Designing a minibinder against a Bacteroidota helix-turn-helix protein

The surface covered by the binder in this study lay across several helices and adjoining loops of a helix-turn-helix protein from Bacteroidota. All structures and binding effects described here were predicted by computation, and none was measured.

Target sequence: MTNKKQINRLKIVLVEQNRTNKWLAEQLGKNITTVSRWCTNETQPAIETMIEIAGILKVDVRELLVSTKQENK

Starting minibinder, 76 residues: MAEELRELIKEFKEAVKANVELAEFLEEAEKNGYSPEKRAVLAENVEDNQEEVVIVAERLMNAAEEFIAELKKKLQ

Structure prediction before any mutation:
Amino acid sequence: MTNKKQINRLKIVLVEQNRTNKWLAEQLGKNITTVSRWCTNETQPAIETMIEIAGILKVDVRELLVSTKQENK
Amino acid sequence: MAEELRELIKEFKEAVKANVELAEFLEEAEKNGYSPEKRAVLAENVEDNQEEVVIVAERLMNAAEEFIAELKKKLQ
Repeated sequence: MTNKKQINRLKIVLVEQNRTNKWLAEQLGKNITTVSRWCTNETQPAIETMIEIAGILKVDVRELLVSTKQENK
Repeated sequence: MAEELRELIKEFKEAVKANVELAEFLEEAEKNGYSPEKRAVLAENVEDNQEEVVIVAERLMNAAEEFIAELKKKLQ
């Protein structure tokens, strides 16, 4: 029983900005497959690449990550 | 050459997985509150990924044909 781990929010941030995976791949000089695998959390960008993506999208790099702050009840 | 086939098989499997998951996300997008404009962006992502699956499949087929051709040379 293996669940897909959600680590990055890249797919969500791109949709909020009305940008396609293809557009981001072009900005980075990467294959669209690479970006698609990031968006599905199949793979993760390197930290340096995360920072570059944040700059391109003009967001704080923390917006690209799922929060690790837990709320206990 | 065999290593190239192994890498392409892996790449193909990952591309198919990504396509299925993007399609599932699109299928649930209206329920998740995405506007028609944002759903259109998601649909474009699915279509673009489908095209990439085809590209990777064609590369895999070409690599397999080359490998087969090399084996046939050895049989002569």

Each mutant was made from the best design so far, called the parent, and compared with it. All replacements were in the binder, and residues of the target are labelled as such.

1. E14P/L42I changed one residue in each of the binder's two helices. Neither had assignable contacts, because the starting design had no reliable placement on the target. The pair was predicted to leave binding about the same and was not kept. The mutant's placement was equally uncertain, so this said little about either position.

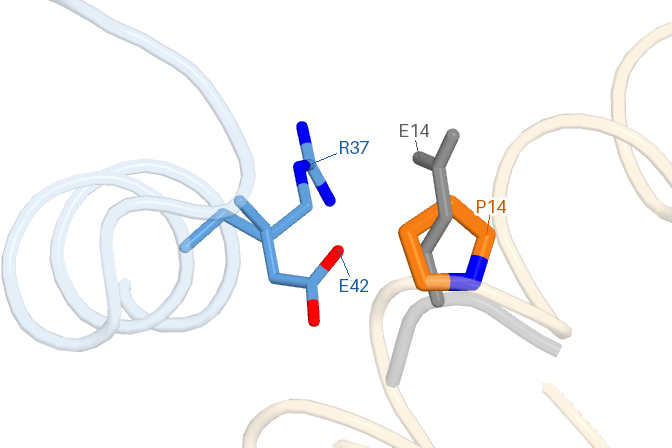
E14P is shown with target R37 and E42, with the old side chain gray, the new one orange and target residues blue. Only one of the repeated predictions is pictured each time, with dashes for its possible hydrogen bonds; the description keeps to bonds found in a majority of the models.

2. Y34H/E52L replaced a loop tyrosine and a second-helix glutamate, again without known partners. This mutant was predicted to bind more weakly and was dropped. It also lacked a dependable pose, leaving no contacts to explain the decline.

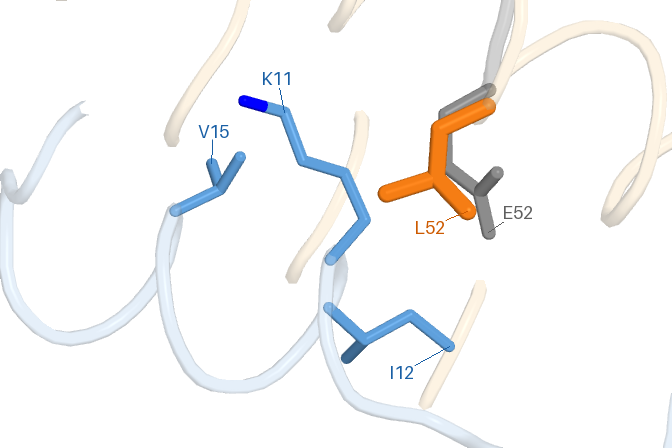
E52L appears with target K11, I12 and V15, with the old binder laid onto the new pose.

3. N45D turned a second-helix amide, with no assignable partner, into a carboxylate of similar size. It was predicted to boost binding greatly, and the mutant became the parent. The binder now had a well-defined pose, in which D45 formed a salt bridge with target K11, rested against target T20 and N21, and hydrogen-bonded to the latter's backbone. A short acid able to meet both a lysine and the main chain probably fixed the helix in place.

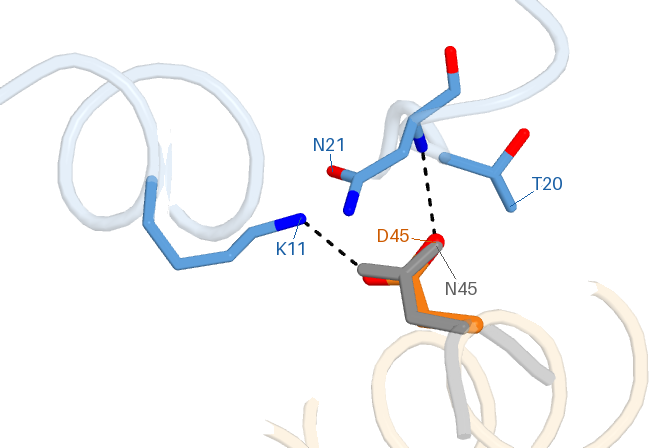
N45D is shown with target K11, T20 and N21.

4. A18L/E21M/F25I/E52R mainly altered the first helix. A18 had grazed target S36 and T40, E21 had paired with target K4 and hydrogen-bonded to target T40, and F25 had leaned on target K11. E52 had hydrogen-bonded to target N31 and touched target I32. The set was predicted to impair binding and was discarded. L18 reached target T33, S36 and R37, I25 lay against target K11 and T40, and R52 met target T33. M21 still touched target K4 and T40, without the polar bonds. Losing both glutamates' bonds may have outweighed the added packing, though no replacement was isolated.

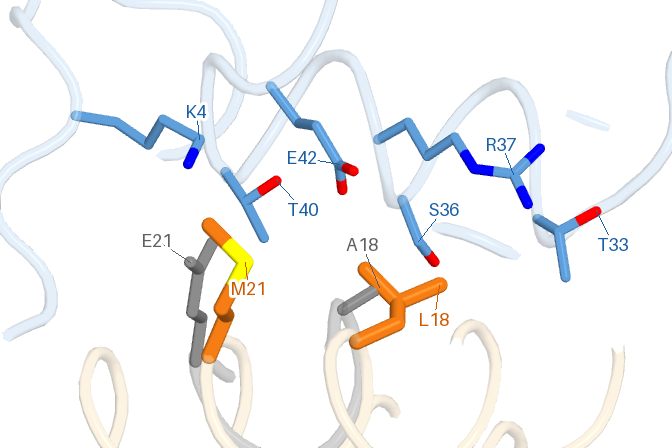
E21M and A18L appear with target K4, T33, S36, R37, T40 and E42.

5. E14D/L22N shortened a first-helix acid paired with target R37 and replaced a leucine resting on target T40. Predicted binding diminished, and the parent stayed. D14 kept the salt bridge, whereas N22 left target T40 and only brushed target N21. The loss of leucine's nonpolar packing was a plausible cause.

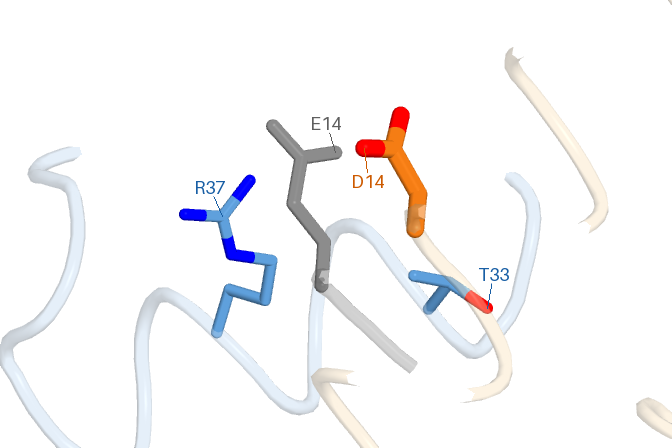
E14D is drawn with target T33 and R37.

6. E37Y/E44K/D48E/N49S ran along the second helix. E37 had skimmed target N18, E44 and D48 had touched target T20 and K22 respectively, and N49 had hydrogen-bonded to target S36. The combination was predicted to be damaging and was not retained. Y37 lay against target N18, K44 stayed on target T20, and E48 gained a hydrogen bond to that threonine, but S49 had no lasting partner. Serine may have been too short, although the other replacements could have contributed.

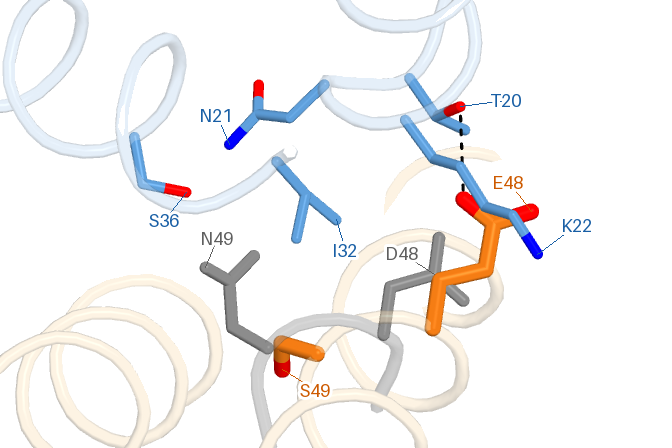
D48E and N49S appear with target T20, N21, K22, I32 and S36.

7. N49Q/Q50R lengthened the amide bonded to target S36 and changed a neighbour that had no steady contact. The mutant was predicted to bind far more tightly and became the parent. Q49 hydrogen-bonded to both T33 and S36 of the target, while R50 remained unengaged. Glutamine's extra methylene probably brought both hydroxyls within reach, though an indirect effect of R50 could not be excluded.

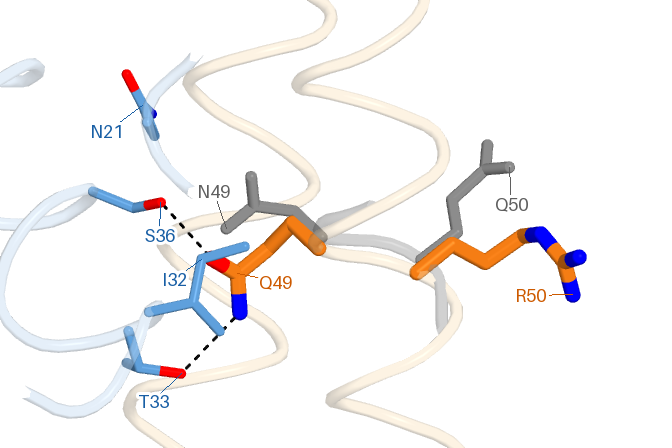
N49Q and Q50R are shown with target N21, I32, T33 and S36.

8. E14D/E21D shortened the acids paired with target R37 and K4 respectively. The pair was predicted to be tolerated, without gain, so the parent stood. Both salt bridges survived, although the hydrogen bond to target T40 was lost and binder K10 came near the like charge of target R37. Charge seemed to matter more than length here.

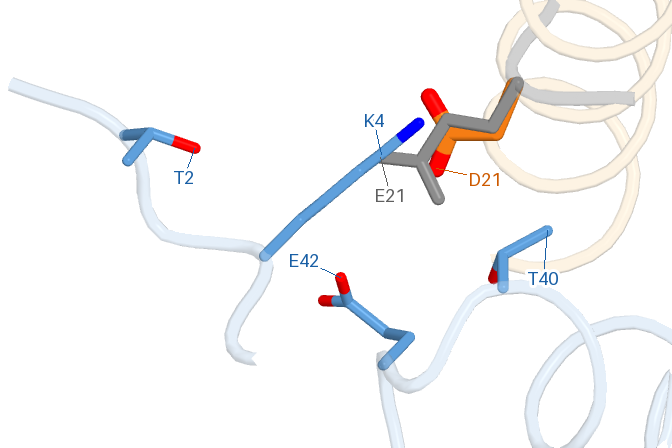
E21D appears with target T2, K4, T40 and E42.

9. F25I/M61R/I68R/K72R replaced the ring lying against target K11 and three second-helix residues with no regular target contact. The set was predicted to be advantageous and was carried forward. I25 settled against target T40, binder Y34 lost its packing against target V15, and the arginines found no partners. The branched side chain may have fitted better, or the arginines may have suited an exposed helix, but the contacts did not settle the cause.

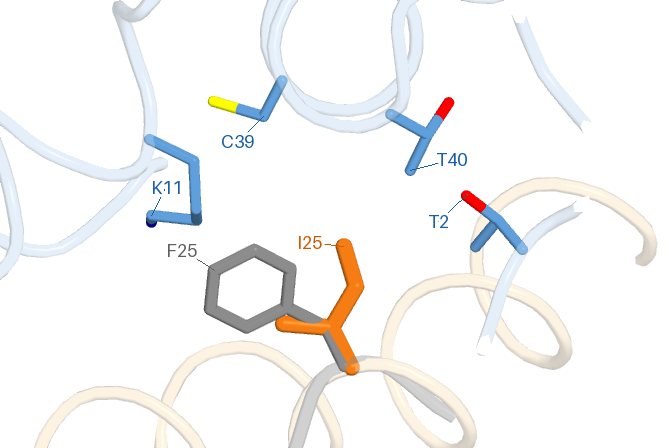
F25I is drawn with target T2, K11, C39 and T40.

10. E21D/E37T/E44R/D45E changed four acids. E21 had engaged target K4 and T40, E37 had hydrogen-bonded to target N18, E44 had touched target T20, and D45 had linked target K11 and N21. Binding was predicted to be severely impaired, and the mutant was dropped. D21 and T37 lost their hydrogen bonds, and binder V41 left target T20, yet R44 and E45 kept the old partners. The longer acid at 45 might have displaced the helix, but the contacts explained so large a decline only partly.

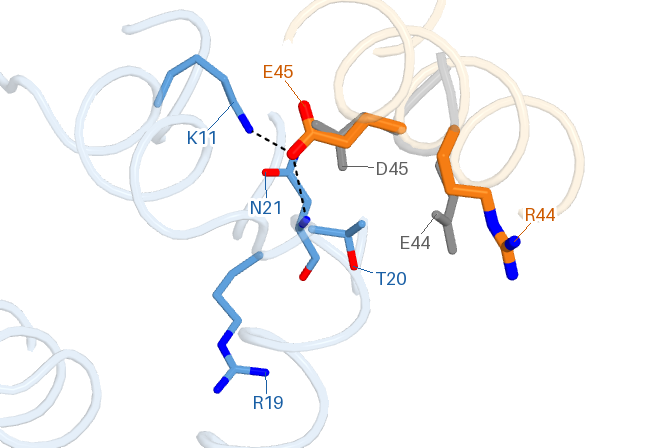
D45E and E44R appear with target K11, R19, T20 and N21.

11. V41N put an amide in place of a second-helix valine resting on target N18 and T20. Predicted binding was essentially unchanged, and valine was retained. N41 touched target N18 and hydrogen-bonded to the backbone of target R19, while binder E37 lost its hold on target N18. One polar contact appeared to have been traded for another.

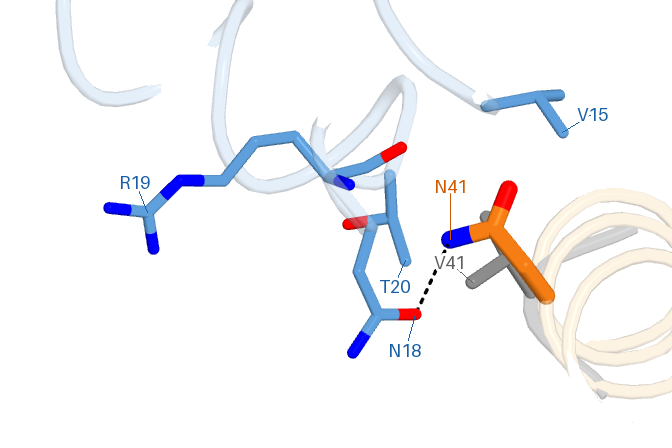
V41N is shown with target V15, N18, R19 and T20.

12. E28Y/D48Q replaced a first-helix acid hydrogen-bonded to the backbone of target M1 and a second-helix acid touching target K22. The changes were predicted to be tolerated but were not adopted. Y28 had no stable contact, and Q48 still lay against the lysine. Neither the bond to the target's terminus nor the charge at 48 seemed essential.

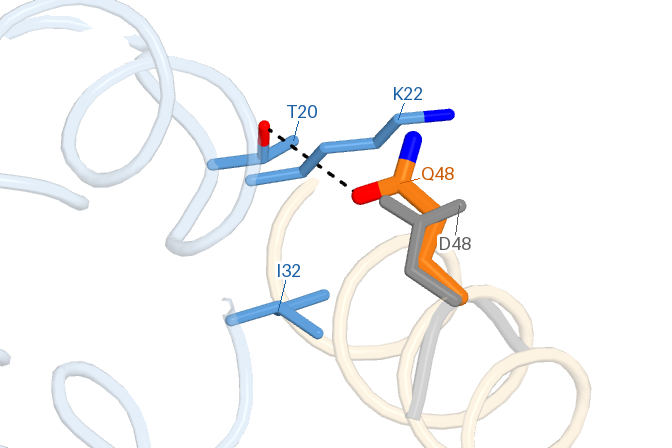
D48Q appears with target T20, K22 and I32.

13. E28L/Y34K/E37A/D48S removed acids contacting target M1, N18 and K22, along with the loop tyrosine that brushed target V15. The mutant was predicted to bind about as well as the parent, which was kept. L28, A37 and S48 made only glancing contacts, K34 made no steady one, and binder I25 shifted from target T40 to target M1. These four positions were probably peripheral.

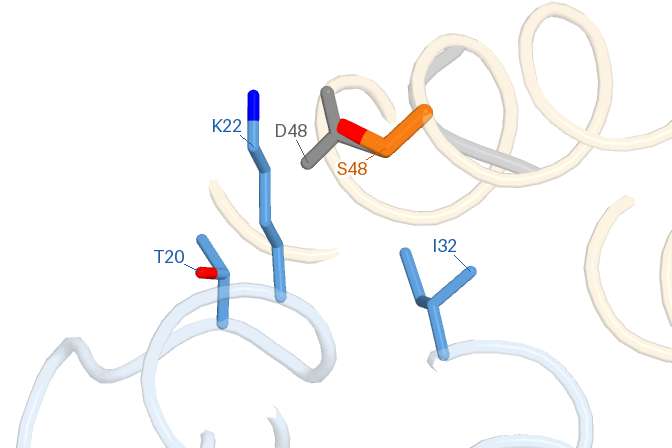
D48S is drawn with target T20, K22 and I32.

14. E14D, now alone, shortened the glutamate paired with target R37. Its predicted effect was neutral, and the parent remained. D14 preserved both packing and salt bridge, while binder K10 approached the same arginine. This pointed to L22N as the likelier liability in mutant 5, although the parent had since changed.

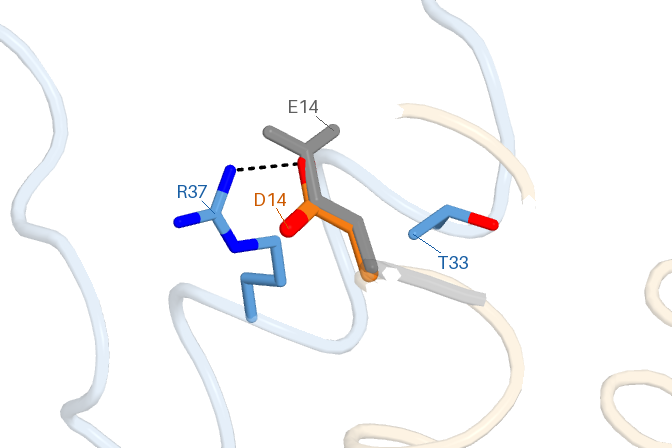
E14D is shown with target T33 and R37.

15. V20R/N32A/E37Q/R39V touched both helices, but only E37 had held a steady partner, target N18. The set was predicted to make little difference to binding and was left behind. Q37 merely grazed that asparagine and the other three stayed unengaged, again suggesting that the hydrogen bond from position 37 was dispensable.

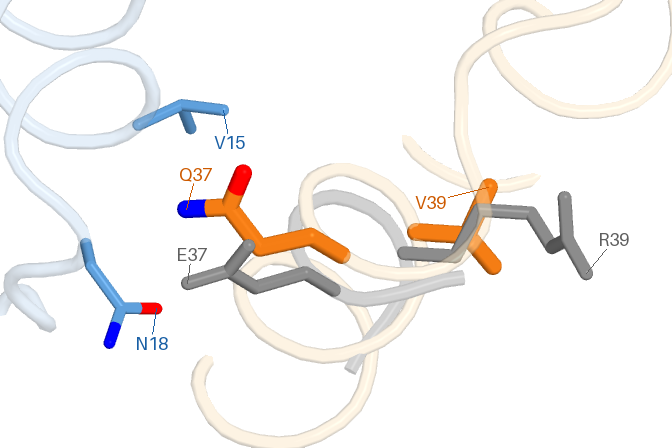
E37Q and R39V appear with target V15 and N18.

16. E37R/D48E/Q49Y/E52N altered the second helix, where E37 had bonded to target N18, D48 had touched target K22, Q49 had bridged target T33 and S36, and E52 had bonded to target N31. This mutant was predicted to bind much more weakly and was discarded. R37 touched target N18, and E48 gained a salt bridge with target K22. Y49 hydrogen-bonded to target N21 and the backbone of target I32 instead of the two hydroxyls, while N52 kept only its packing against target I32. First-helix packing against target R37, T40 and E42 also lessened. The bulky ring may have wedged the binder aside, though its share could not be separated.

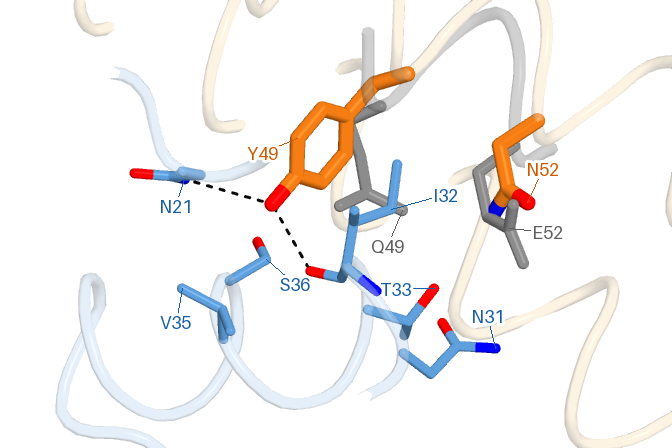
Q49Y and E52N are shown with target N21, N31, I32, T33, V35 and S36.

17. E37D/K38Q changed neighbours early in the second helix that had contacted target N18 and V15 respectively. Predicted binding held roughly level, and the parent stayed. D37 disengaged, Q38 remained on target V15 and was joined there by binder Y34, and binder I25 left target T40. Glutamine's methylenes could presumably cover the valine much as lysine's had.

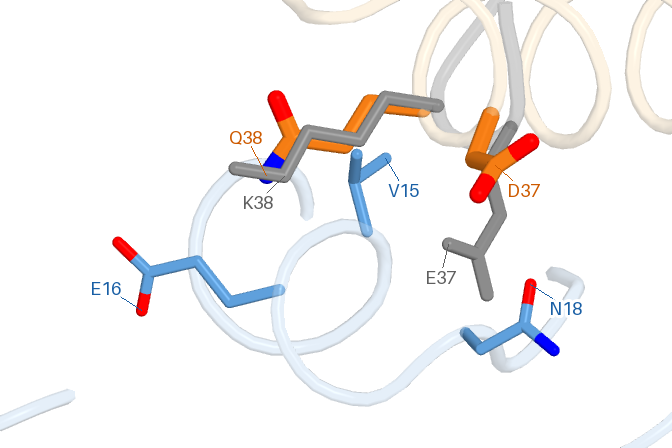
K38Q and E37D appear with target V15, E16 and N18.

18. K17Y/L42H/D48A/Q49M involved both helices. K17 had formed a salt bridge with target E42 while lying near target K4, L42 had covered target K11 and V15, D48 had touched target K22, and Q49 had bonded to target T33 and S36. The set was predicted to diminish binding sharply and was not kept. Y17 lost contact, H42 retained leucine's partners, A48 just reached target I32, and M49 lay on target T33 without hydrogen bonds. Losing the amide and the salt bridge probably contributed, but neither was tested alone.

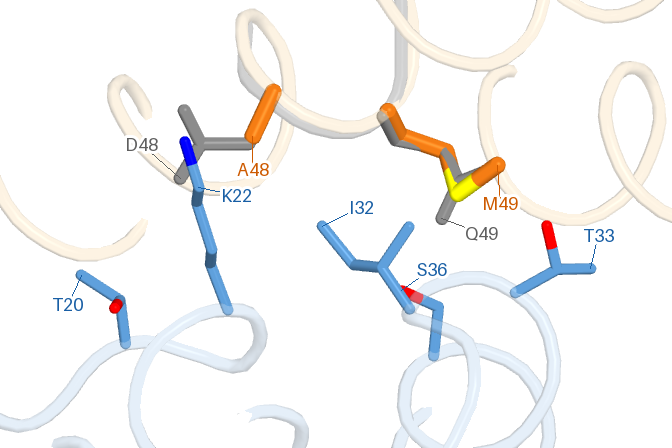
Q49M and D48A are drawn with target T20, K22, I32, T33 and S36.

The best design was mutant 9, which carried F25I/N45D/N49Q/Q50R/M61R/I68R/K72R. It had a confidently modelled interface and was predicted to bind far more tightly than the starting design.

Final sequence: MAEELRELIKEFKEAVKANVELAEILEEAEKNGYSPEKRAVLAEDVEDQREEVVIVAERLRNAAEEFRAELRKKLQ

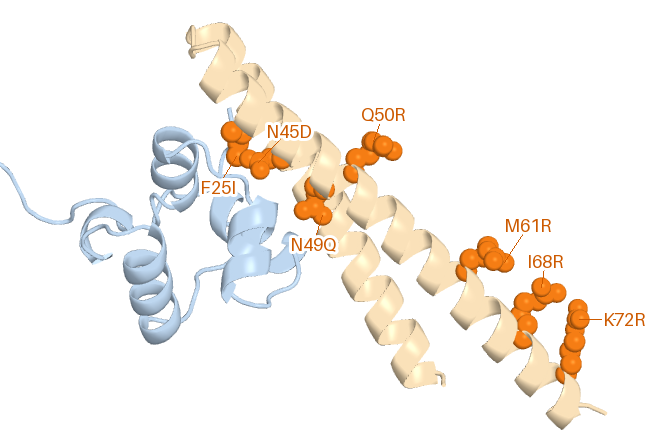
The final complex shows the target in pale blue and the binder in pale orange, with side chains that differ from the start as orange spheres.

The predictions favored a binder with two closely fitted polar side chains on its second helix. The best supported was aspartate at 45, which met target K11 and the backbone of target N21. The other was glutamine at 49, spanning target T33 and S36. Around them, the favored design had acids at 14 and 21 for target R37 and K4, with either length tolerated, a lysine at 17 for target E42, and a glutamate at 52 for target N31. Nonpolar L22 and I25 covered target T40, and L42 covered target K11 and V15. Binder positions 28, 34, 37, 38, 41 and 48 accepted other side chains with little predicted effect.

The predictions disfavored mutants that lengthened the acid at 45, put serine, tyrosine or methionine at 49, placed asparagine at 22, or gave up the glutamate at 52, although each of these came with other replacements. New contacts elsewhere did not rescue predicted binding when the hydrogen bonds from position 49 to the target's hydroxyls were lost.